The target is the glucose-specific EIIA component of the phosphotransferase system from Pasteurellaceae, a phosphate-relay protein of bacterial sugar uptake. The binder is a 74-residue minibinder.

Target sequence: MSDKNFIMPMSGELLSLEQVPDSNFSQKLLGDGFAVRLSGEVVVSPFSGVVIAAFPTGHAFIIRREDGLEVLIHIGLNSAGKADAFRMQINKYDEVKQGDVLVYVDTNKLSDQQEDLISPIVFANPDIKISLHKLNQAVMVGDDSAVTLD

Starting binder sequence: MKTREEIIEELEYEKEQIKSFANENLGISEEKFEEYLGYDPKSLLGKFSDTDAVIIFLLGQNFKDLEELIKELQ

Folding the sequences together gives this model.
Amino acid sequence: MSDKNFIMPMSGELLSLEQVPDSNFSQKLLGDGFAVRLSGEVVVSPFSGVVIAAFPTGHAFIIRREDGLEVLIHIGLNSAGKADAFRMQINKYDEVKQGDVLVYVDTNKLSDQQEDLISPIVFANPDIKISLHKLNQAVMVGDDSAVTLD
Amino acid sequence: MKTREEIIEELEYEKEQIKSFANENLGISEEKFEEYLGYDPKSLLGKFSDTDAVIIFLLGQNFKDLEELIKELQ
């Protein structure tokens, strides 16, 4: 499976999963993927699909693409108690198009610690191949050249 | 400025929202949710779909983090 149209769901510094300081993510126990050290205030769906989970805090979403690919977008690493940092724009079972806003994030309310802004993006599909073309570089939400899925 | 008690109330509300979410979206009773709080992702994968196991684990992690925050404020 190749998806030349995957777009970055958020702006920030593109990181590999092994750079995430949470072993559940870095050991791929929750799936393979990458991360972004969040620097923007908008998070969008990276592809068209259905919202199959929207966590009550607003910090995590699972989107299912029509072919069954599922992505977890987990905003920040210490988001417990930070519900007021998130303004959700969608509900569970909403259909979303690529680039639709999922949530607005007030990063000042979320954390002033750079590690807490690290936001894993992982896939439930064990056979997916992920290529990071802008590792350790700044990426903008909507960038369609930073990450490719096979 | 929020008092210590107001912060604790907000954190307790967040814990209740997590339990409601687990019940309404996954059909998990409060008793079962509390049973799963100690489970790691591998233990949950044997009981649930991959997606549900991830959801349950992350909700449990958040719930436990909220408990710790409240404990630190008390």

The site on the target combines strand residues, including Ile62, Glu70, Leu72 and His74, with surrounding loops that carry Leu30, Phe55, His59, Ala80, Gly81 and Lys92. The binder meets it mainly through helices 1 and 4. All structures and binding outcomes here are computed, and none comes from measurement.

Each round is compared with the working design, the best one so far. Residues belong to the binder unless identified as the target's.

## Round 1

When Gln61 to Glu is put into the binder, predicted affinity falls. Gln61, on helix 4, only grazes target Asn24. Glu61 forms a salt bridge and a backbone hydrogen bond with target Lys92, but the binder sits in a different pose, which may sacrifice more than the new pairing gains. The replacement is dropped.

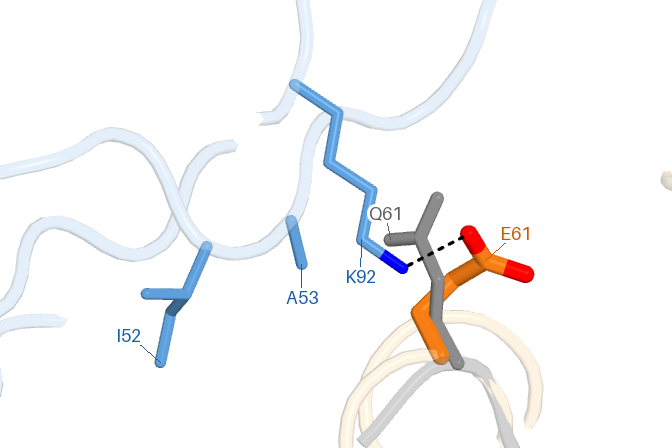
Gln61 to Glu near target Lys92, with the old binder laid onto the new pose; the old side chain is gray, the new one orange and target residues blue. Here and below, any dashes link polar atoms that lie close in one sampled model; a bond that most other predictions lack is treated as absent in the text.

## Round 2

With Glu14 to Met and Leu66 to Glu, the predicted hold on the target loosens sharply, and no reliable pose emerges. Met cannot reproduce the hydrogen bond from Glu14, on helix 1, to the backbone of target Gly81. Glu66 puts a charge where helix 4 rested against target Ala80. Either could be responsible, and neither is kept.

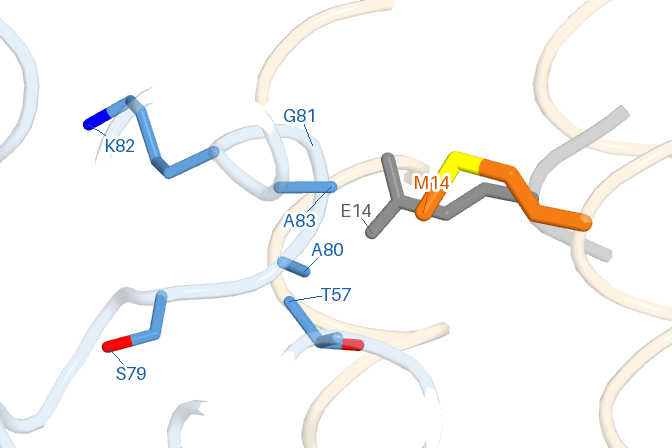
Glu14 to Met near target Thr57 and Gly81, laid onto the earlier pose.

## Round 3

Upon Glu14 to His, Asn25 to Tyr and Leu58 to Tyr, the modeled complex forms far less readily, without a dependable placement. The set disturbs the bond to target Gly81, the hydrogen bond from Asn25 to target Lys92, and the fit of Leu58 against target Phe55, Leu72 and His74. Tyr may be too bulky there, but the effects cannot be separated. All three are discarded.

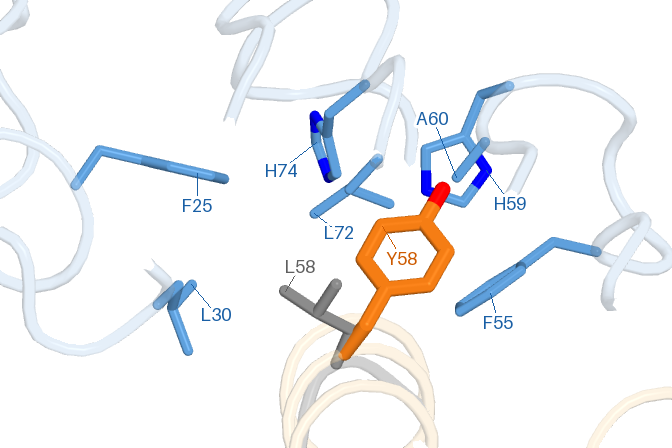
Leu58 to Tyr among target Phe55, Leu72 and His74, laid onto the earlier pose.

## Round 4

Per the model, Phe57 to Met with Leu66 to Gln probably lowers affinity greatly. Phe57, on helix 4, lies against target Asn24 and Leu30, and Leu66 against target Ala80. The variant has no trustworthy pose, perhaps because it gives up both a flat ring and a nonpolar contact. The starting design stays.

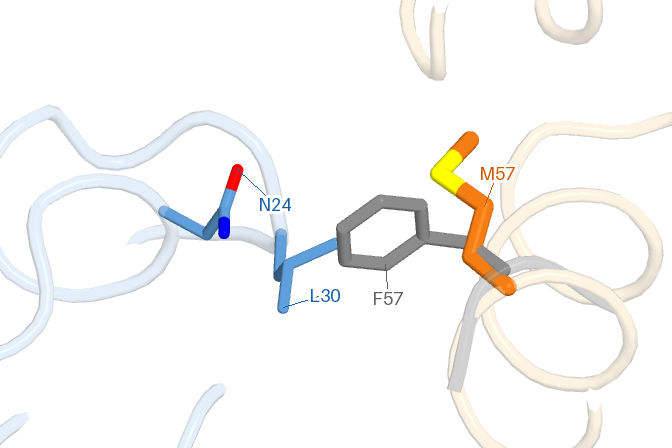
Phe57 to Met beside target Asn24 and Leu30, laid onto the earlier pose.

## Round 5

When Leu59 to Phe, Gln61 to His and Leu69 to Ala are modeled, the complex is strongly destabilized and its arrangement becomes uncertain. Of these helix 4 residues, only Leu59 had a firm contact, with target Phe55; Gln61 and Leu69 merely brushed target Asn24 and Ala80. Crowding by the new ring is one possible cause. The set is rejected.

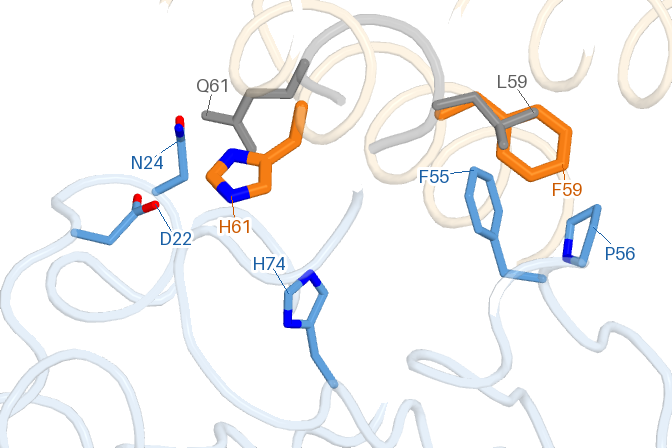
Leu59 to Phe and Gln61 to His near target Asn24 and Phe55.

## Round 6

When Glu14 to Ala is put in alone, predicted affinity falls steeply and no convincing pose remains. Ala has neither the reach nor the carboxylate to bond with the backbone of target Gly81. This suggests that the contact anchors helix 1, and that its loss could suffice to explain rounds 2 and 3. Glu14 is retained.

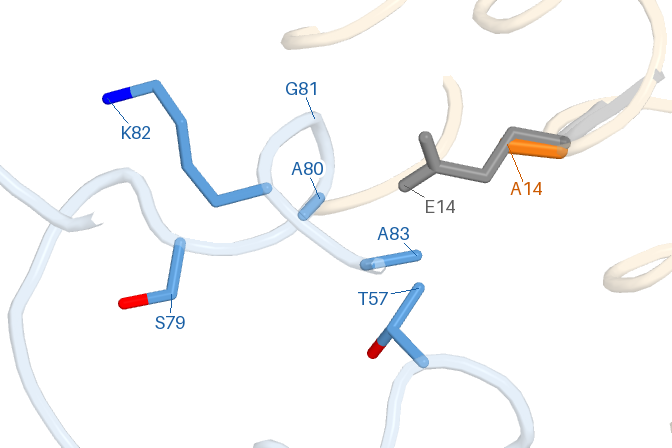
Glu14 to Ala beside target Thr57, Ala80 and Gly81.

## Round 7

With Asn62 to Asp, the predicted hold tightens greatly. Asp62, on helix 4, keeps the hydrogen bond to target His59 and now also rests against target Ala80, while Glu14 gains a hydrogen bond to target Thr57. A carboxylate of nearly the same shape as the amide is plausibly a stronger partner for histidine. This becomes the working design.

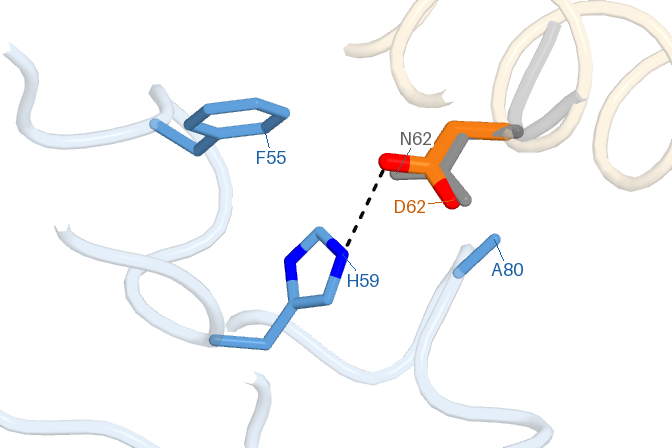
Asn62 to Asp with target Phe55, His59 and Ala80.

## Round 8

Upon Asn25 to Glu, the modeled complex forms about as readily. The hydrogen bond from helix 1 to target Lys92 becomes a salt bridge and their packing persists, but Glu14 loses its bond to target Thr57. The gain and loss may cancel. Asn25 stays.

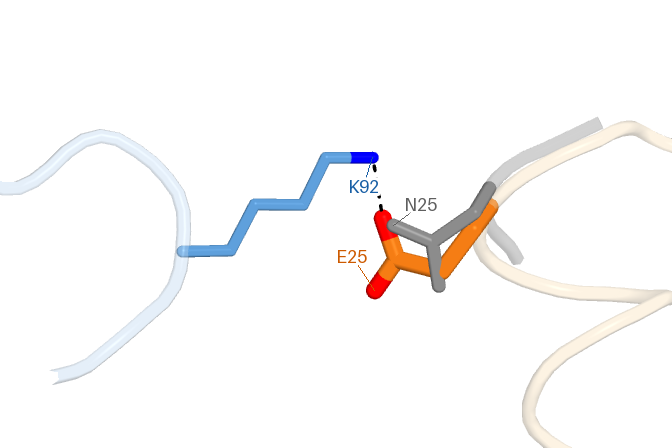
Asn25 to Glu beside target Lys92.

## Round 9

Per the model, Asn25 to Lys, Phe57 to Met and Gln61 to Met together probably lower affinity by a wide margin. Lys25 leaves the like-charged target Lys92 and bonds to the backbone of target Ile52. Met57 keeps target Leu30 but cedes target Asn24 to Met61, and Pro41 loses target Leu30. Charge repulsion and thinner packing may both contribute. None is carried forward.

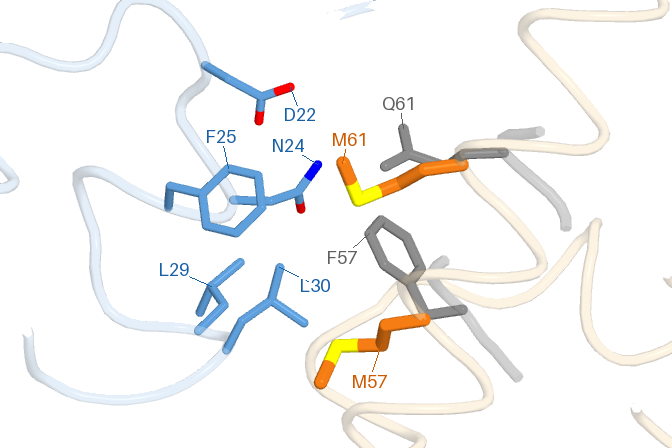
Phe57 to Met and Gln61 to Met near target Asn24 and Leu30.

## Round 10

When Leu11 to Phe and Pro41 to Lys are modeled, the stability of the complex is essentially unaffected. Phe11, on helix 1, touches target Gly81 as Leu did. Lys41, on helix 3, keeps target Leu30 and adds packing and a backbone hydrogen bond with target Leu29, while Ile55 gains target Ala53. The extra contacts bring no evident benefit, and the pair is not adopted.

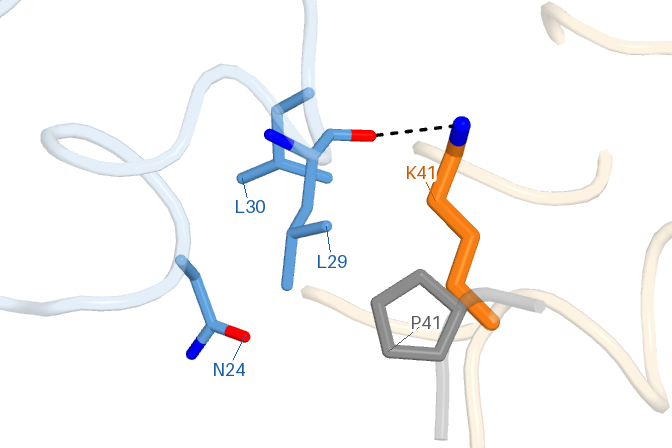
Pro41 to Lys near target Leu29 and Leu30.

## Round 11

When Phe21 to Leu and Leu66 to Phe are put in, predicted affinity falls sharply. Phe21, on helix 1, spans target Ala54, Phe55 and Pro56, whereas Leu21 reaches only the proline. Phe66 extends from target Ala80 to Gly81, Glu14 loses both hydrogen bonds, and Ile55 loses target Phe55. Less bulk at one position and more at the other may unseat the binder. Both are dropped.

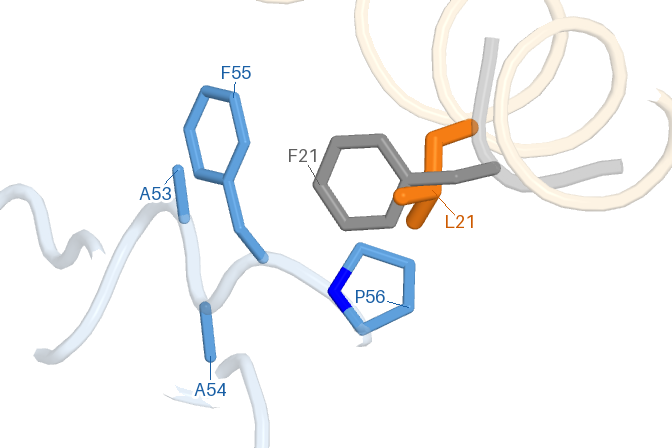
Phe21 to Leu against target Ala54, Phe55 and Pro56.

## Round 12

With Phe57 to Leu, Leu58 to Asp and Asp65 to Phe, the predicted hold loosens drastically, leaving no reliable pose. Asp58 would place a charge against target Phe55 and Leu72, a likely penalty. The loss of the Phe57 ring and the new bulk at position 65, which only skimmed target Ala80, may also matter. The working design is unchanged.

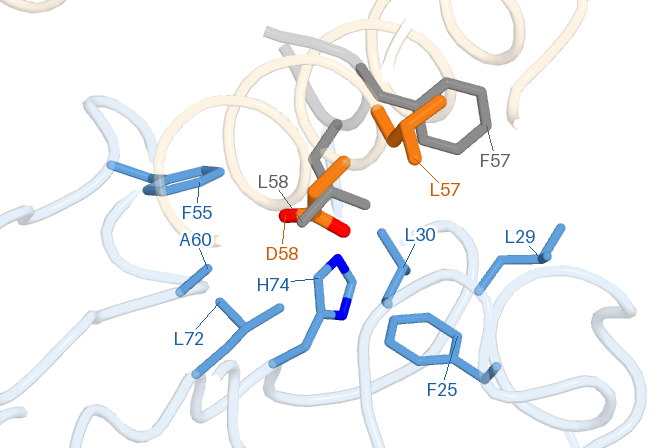
Leu58 to Asp and Phe57 to Leu near target Leu30, Phe55 and Leu72.

## Round 13

Upon Leu45 to Gly, the modeled complex forms about as readily. Neither residue makes a lasting target contact from this position on helix 3, so there appears to be little to lose at the interface. Leu45 remains.

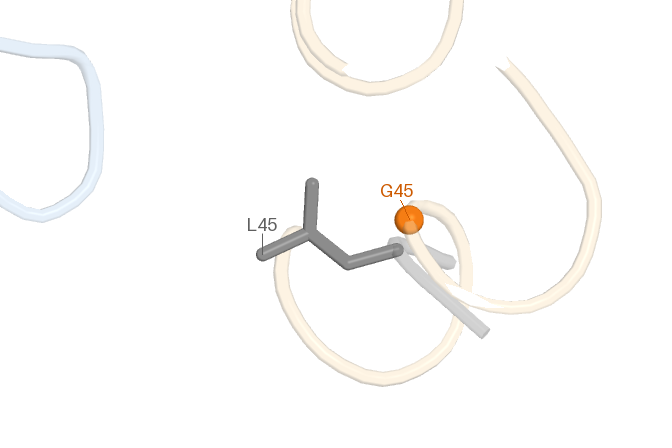
Leu45 to Gly, with no target residue close enough to be drawn.

## Round 14

Per the model, Asp50 to Arg with Ala53 to Gly probably boosts affinity. Asp50, on helix 4, scarcely reaches target Ala124, while the longer Arg lies against it and hydrogen bonds to its backbone. Position 53 has no steady contact before or after. Arg50 is the more visible explanation, although it is not tested alone. Both enter the working design.

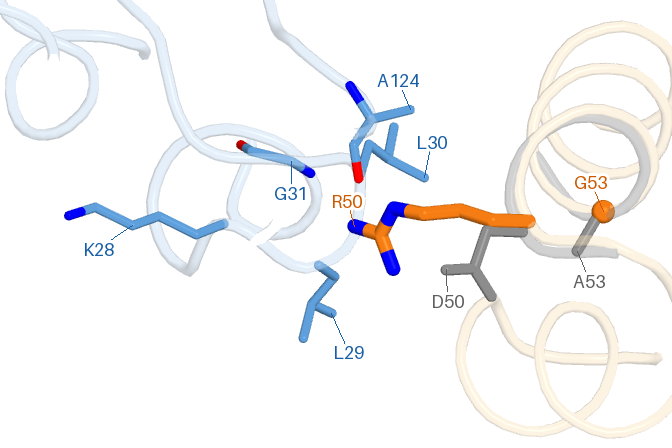
Asp50 to Arg and Ala53 to Gly near target Leu30 and Ala124.

## Round 15

When Ile18 to Ala, Leu45 to Tyr and Asp65 to Leu are modeled, the complex is stabilized. Tyr45 hydrogen bonds to the backbone of target Leu29, which Leu45 only brushed, and Leu65 settles against target Asn78 and Ala80. Position 18, on helix 1, still only grazes target Pro56, and Arg50 loses its grip on target Ala124. The new edge contacts may outweigh that loss. All three are carried forward.

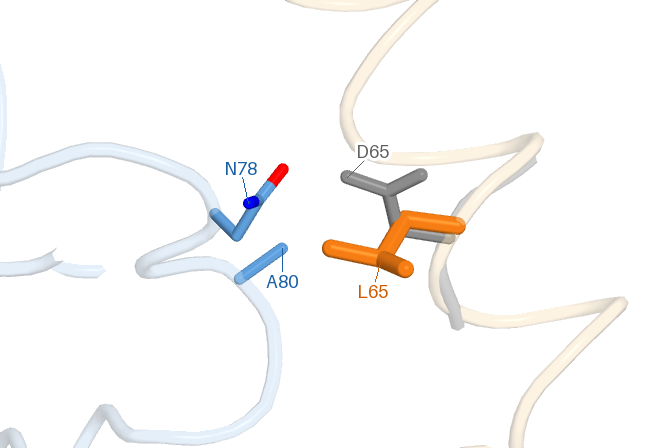
Asp65 to Leu beside target Asn78 and Ala80.

## Round 16

When Glu14 to Ile, Arg50 to Asp and Leu66 to Ile are put in, predicted affinity falls steeply. Ile14 cannot make the hydrogen bonds to target Thr57 and Gly81, Ile66 only skims target Ala80, and Asp50 loses what faint contacts Arg had. Val54 gains packing on target Leu30, evidently too little to compensate. The result fits the need for Glu14 seen in round 6, and the set is discarded.

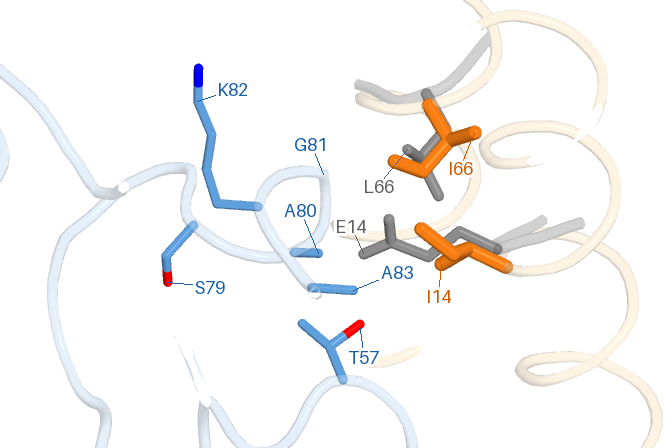
Glu14 to Ile and Leu66 to Ile near target Thr57, Ala80 and Gly81.

## Round 17

With Ile55 to Asn, Leu58 to Lys and Leu66 to Phe, the predicted hold loosens greatly, and the binder finds no dependable placement. Ile55, on helix 4, sat against target Ala53, Phe55 and Ile62, next to the patch covered by Leu58. Polar and charged groups probably suit this greasy surface poorly, and Phe66 may add crowding near target Ala80. None is kept.

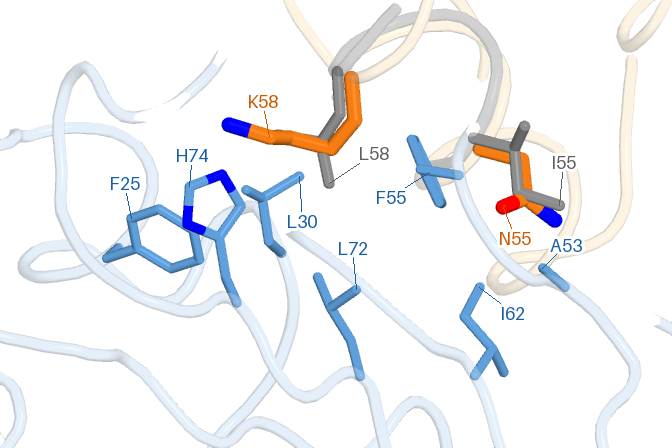
Leu58 to Lys and Ile55 to Asn among target Phe55, Ile62 and Leu72.

## Round 18

Upon Leu11 to Phe and Tyr45 to Met, the modeled complex forms about as readily. Phe11 again preserves the contact with target Gly81. Met45 gives up the hydrogen bond to target Leu29, while Arg50 regains packing on target Ala124. The Tyr45 bond therefore seems dispensable in this setting. The working design stands.

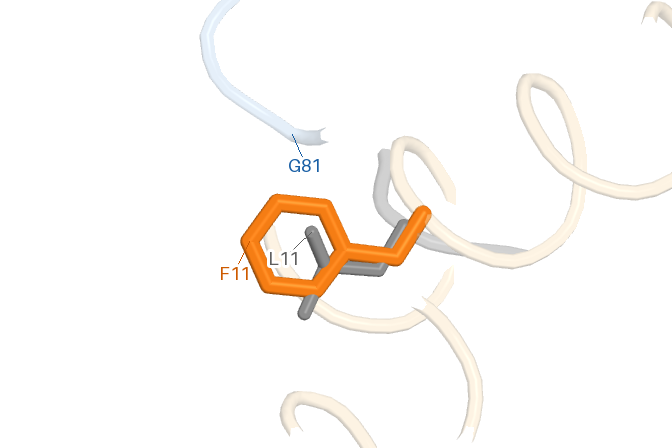
Leu11 to Phe beside target Gly81.

## Round 19

Per the model, Leu65 to Asp probably does not alter affinity appreciably. The packing against target Asn78 and Ala80 shrinks to a light touch on the alanine. Leu65 is thus unlikely to explain the gain in round 15 by itself, and the contacts leave the source of that gain unresolved. Leu65 is retained.

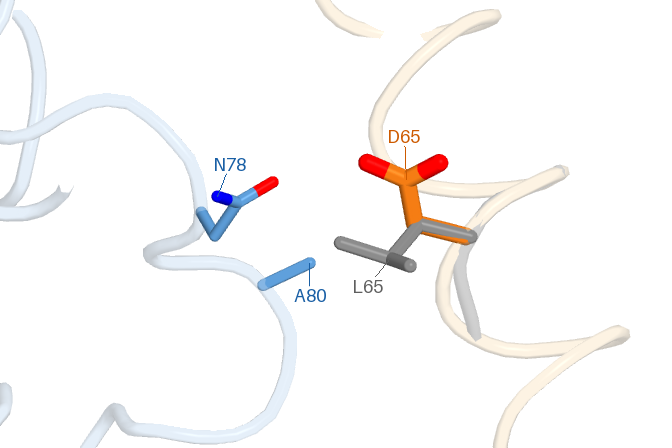
Leu65 to Asp beside target Asn78 and Ala80.

## Final design

The best design is that of round 15, which carries Ile18 to Ala, Leu45 to Tyr, Asp50 to Arg, Ala53 to Gly, Asn62 to Asp and Asp65 to Leu. It is predicted to bind far better than the start, with a confidently modeled interface.

Final binder sequence: MKTREEIIEELEYEKEQAKSFANENLGISEEKFEEYLGYDPKSLYGKFSRTDGVIIFLLGQDFKLLEELIKELQ

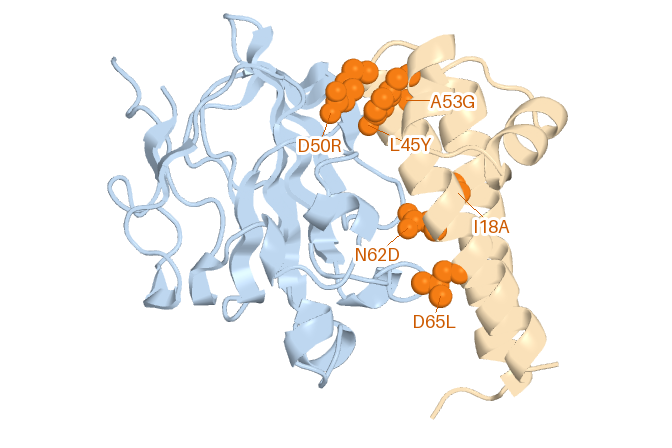
The final complex, with the target pale blue, the binder pale orange and side chains that differ from the start as orange spheres.

## What the target wants

The predictions favor two acidic anchors, each supported by a single replacement: Glu14, bonded to target Thr57 and the Gly81 backbone, and Asp62, paired with target His59.

They also appear to favor a nonpolar center, though this evidence comes from combined replacements. Ile55, Leu58 and Leu59 supply aliphatic side chains around target Phe55, Phe21 lays a ring across target Ala54 to Pro56, Phe57 covers target Asn24 and Leu30, and Leu66 fits against target Ala80.

The edges are more tolerant. Position 25 accepts Asn or Glu opposite target Lys92, and positions 11, 41, 45 and 65 accept varied side chains. Arg50 with Gly53 improves the prediction, as does the set of Ala18, Tyr45 and Leu65, without clear credit to any one member.

The predictions argue against removing Glu14 and, less directly, against polar or charged groups at positions 55 and 58, smaller replacements for Phe21 or Phe57, departures from Leu66, and a positive charge facing target Lys92. Glu61 is also disfavored, since its new salt bridge comes with a changed pose and lower predicted affinity.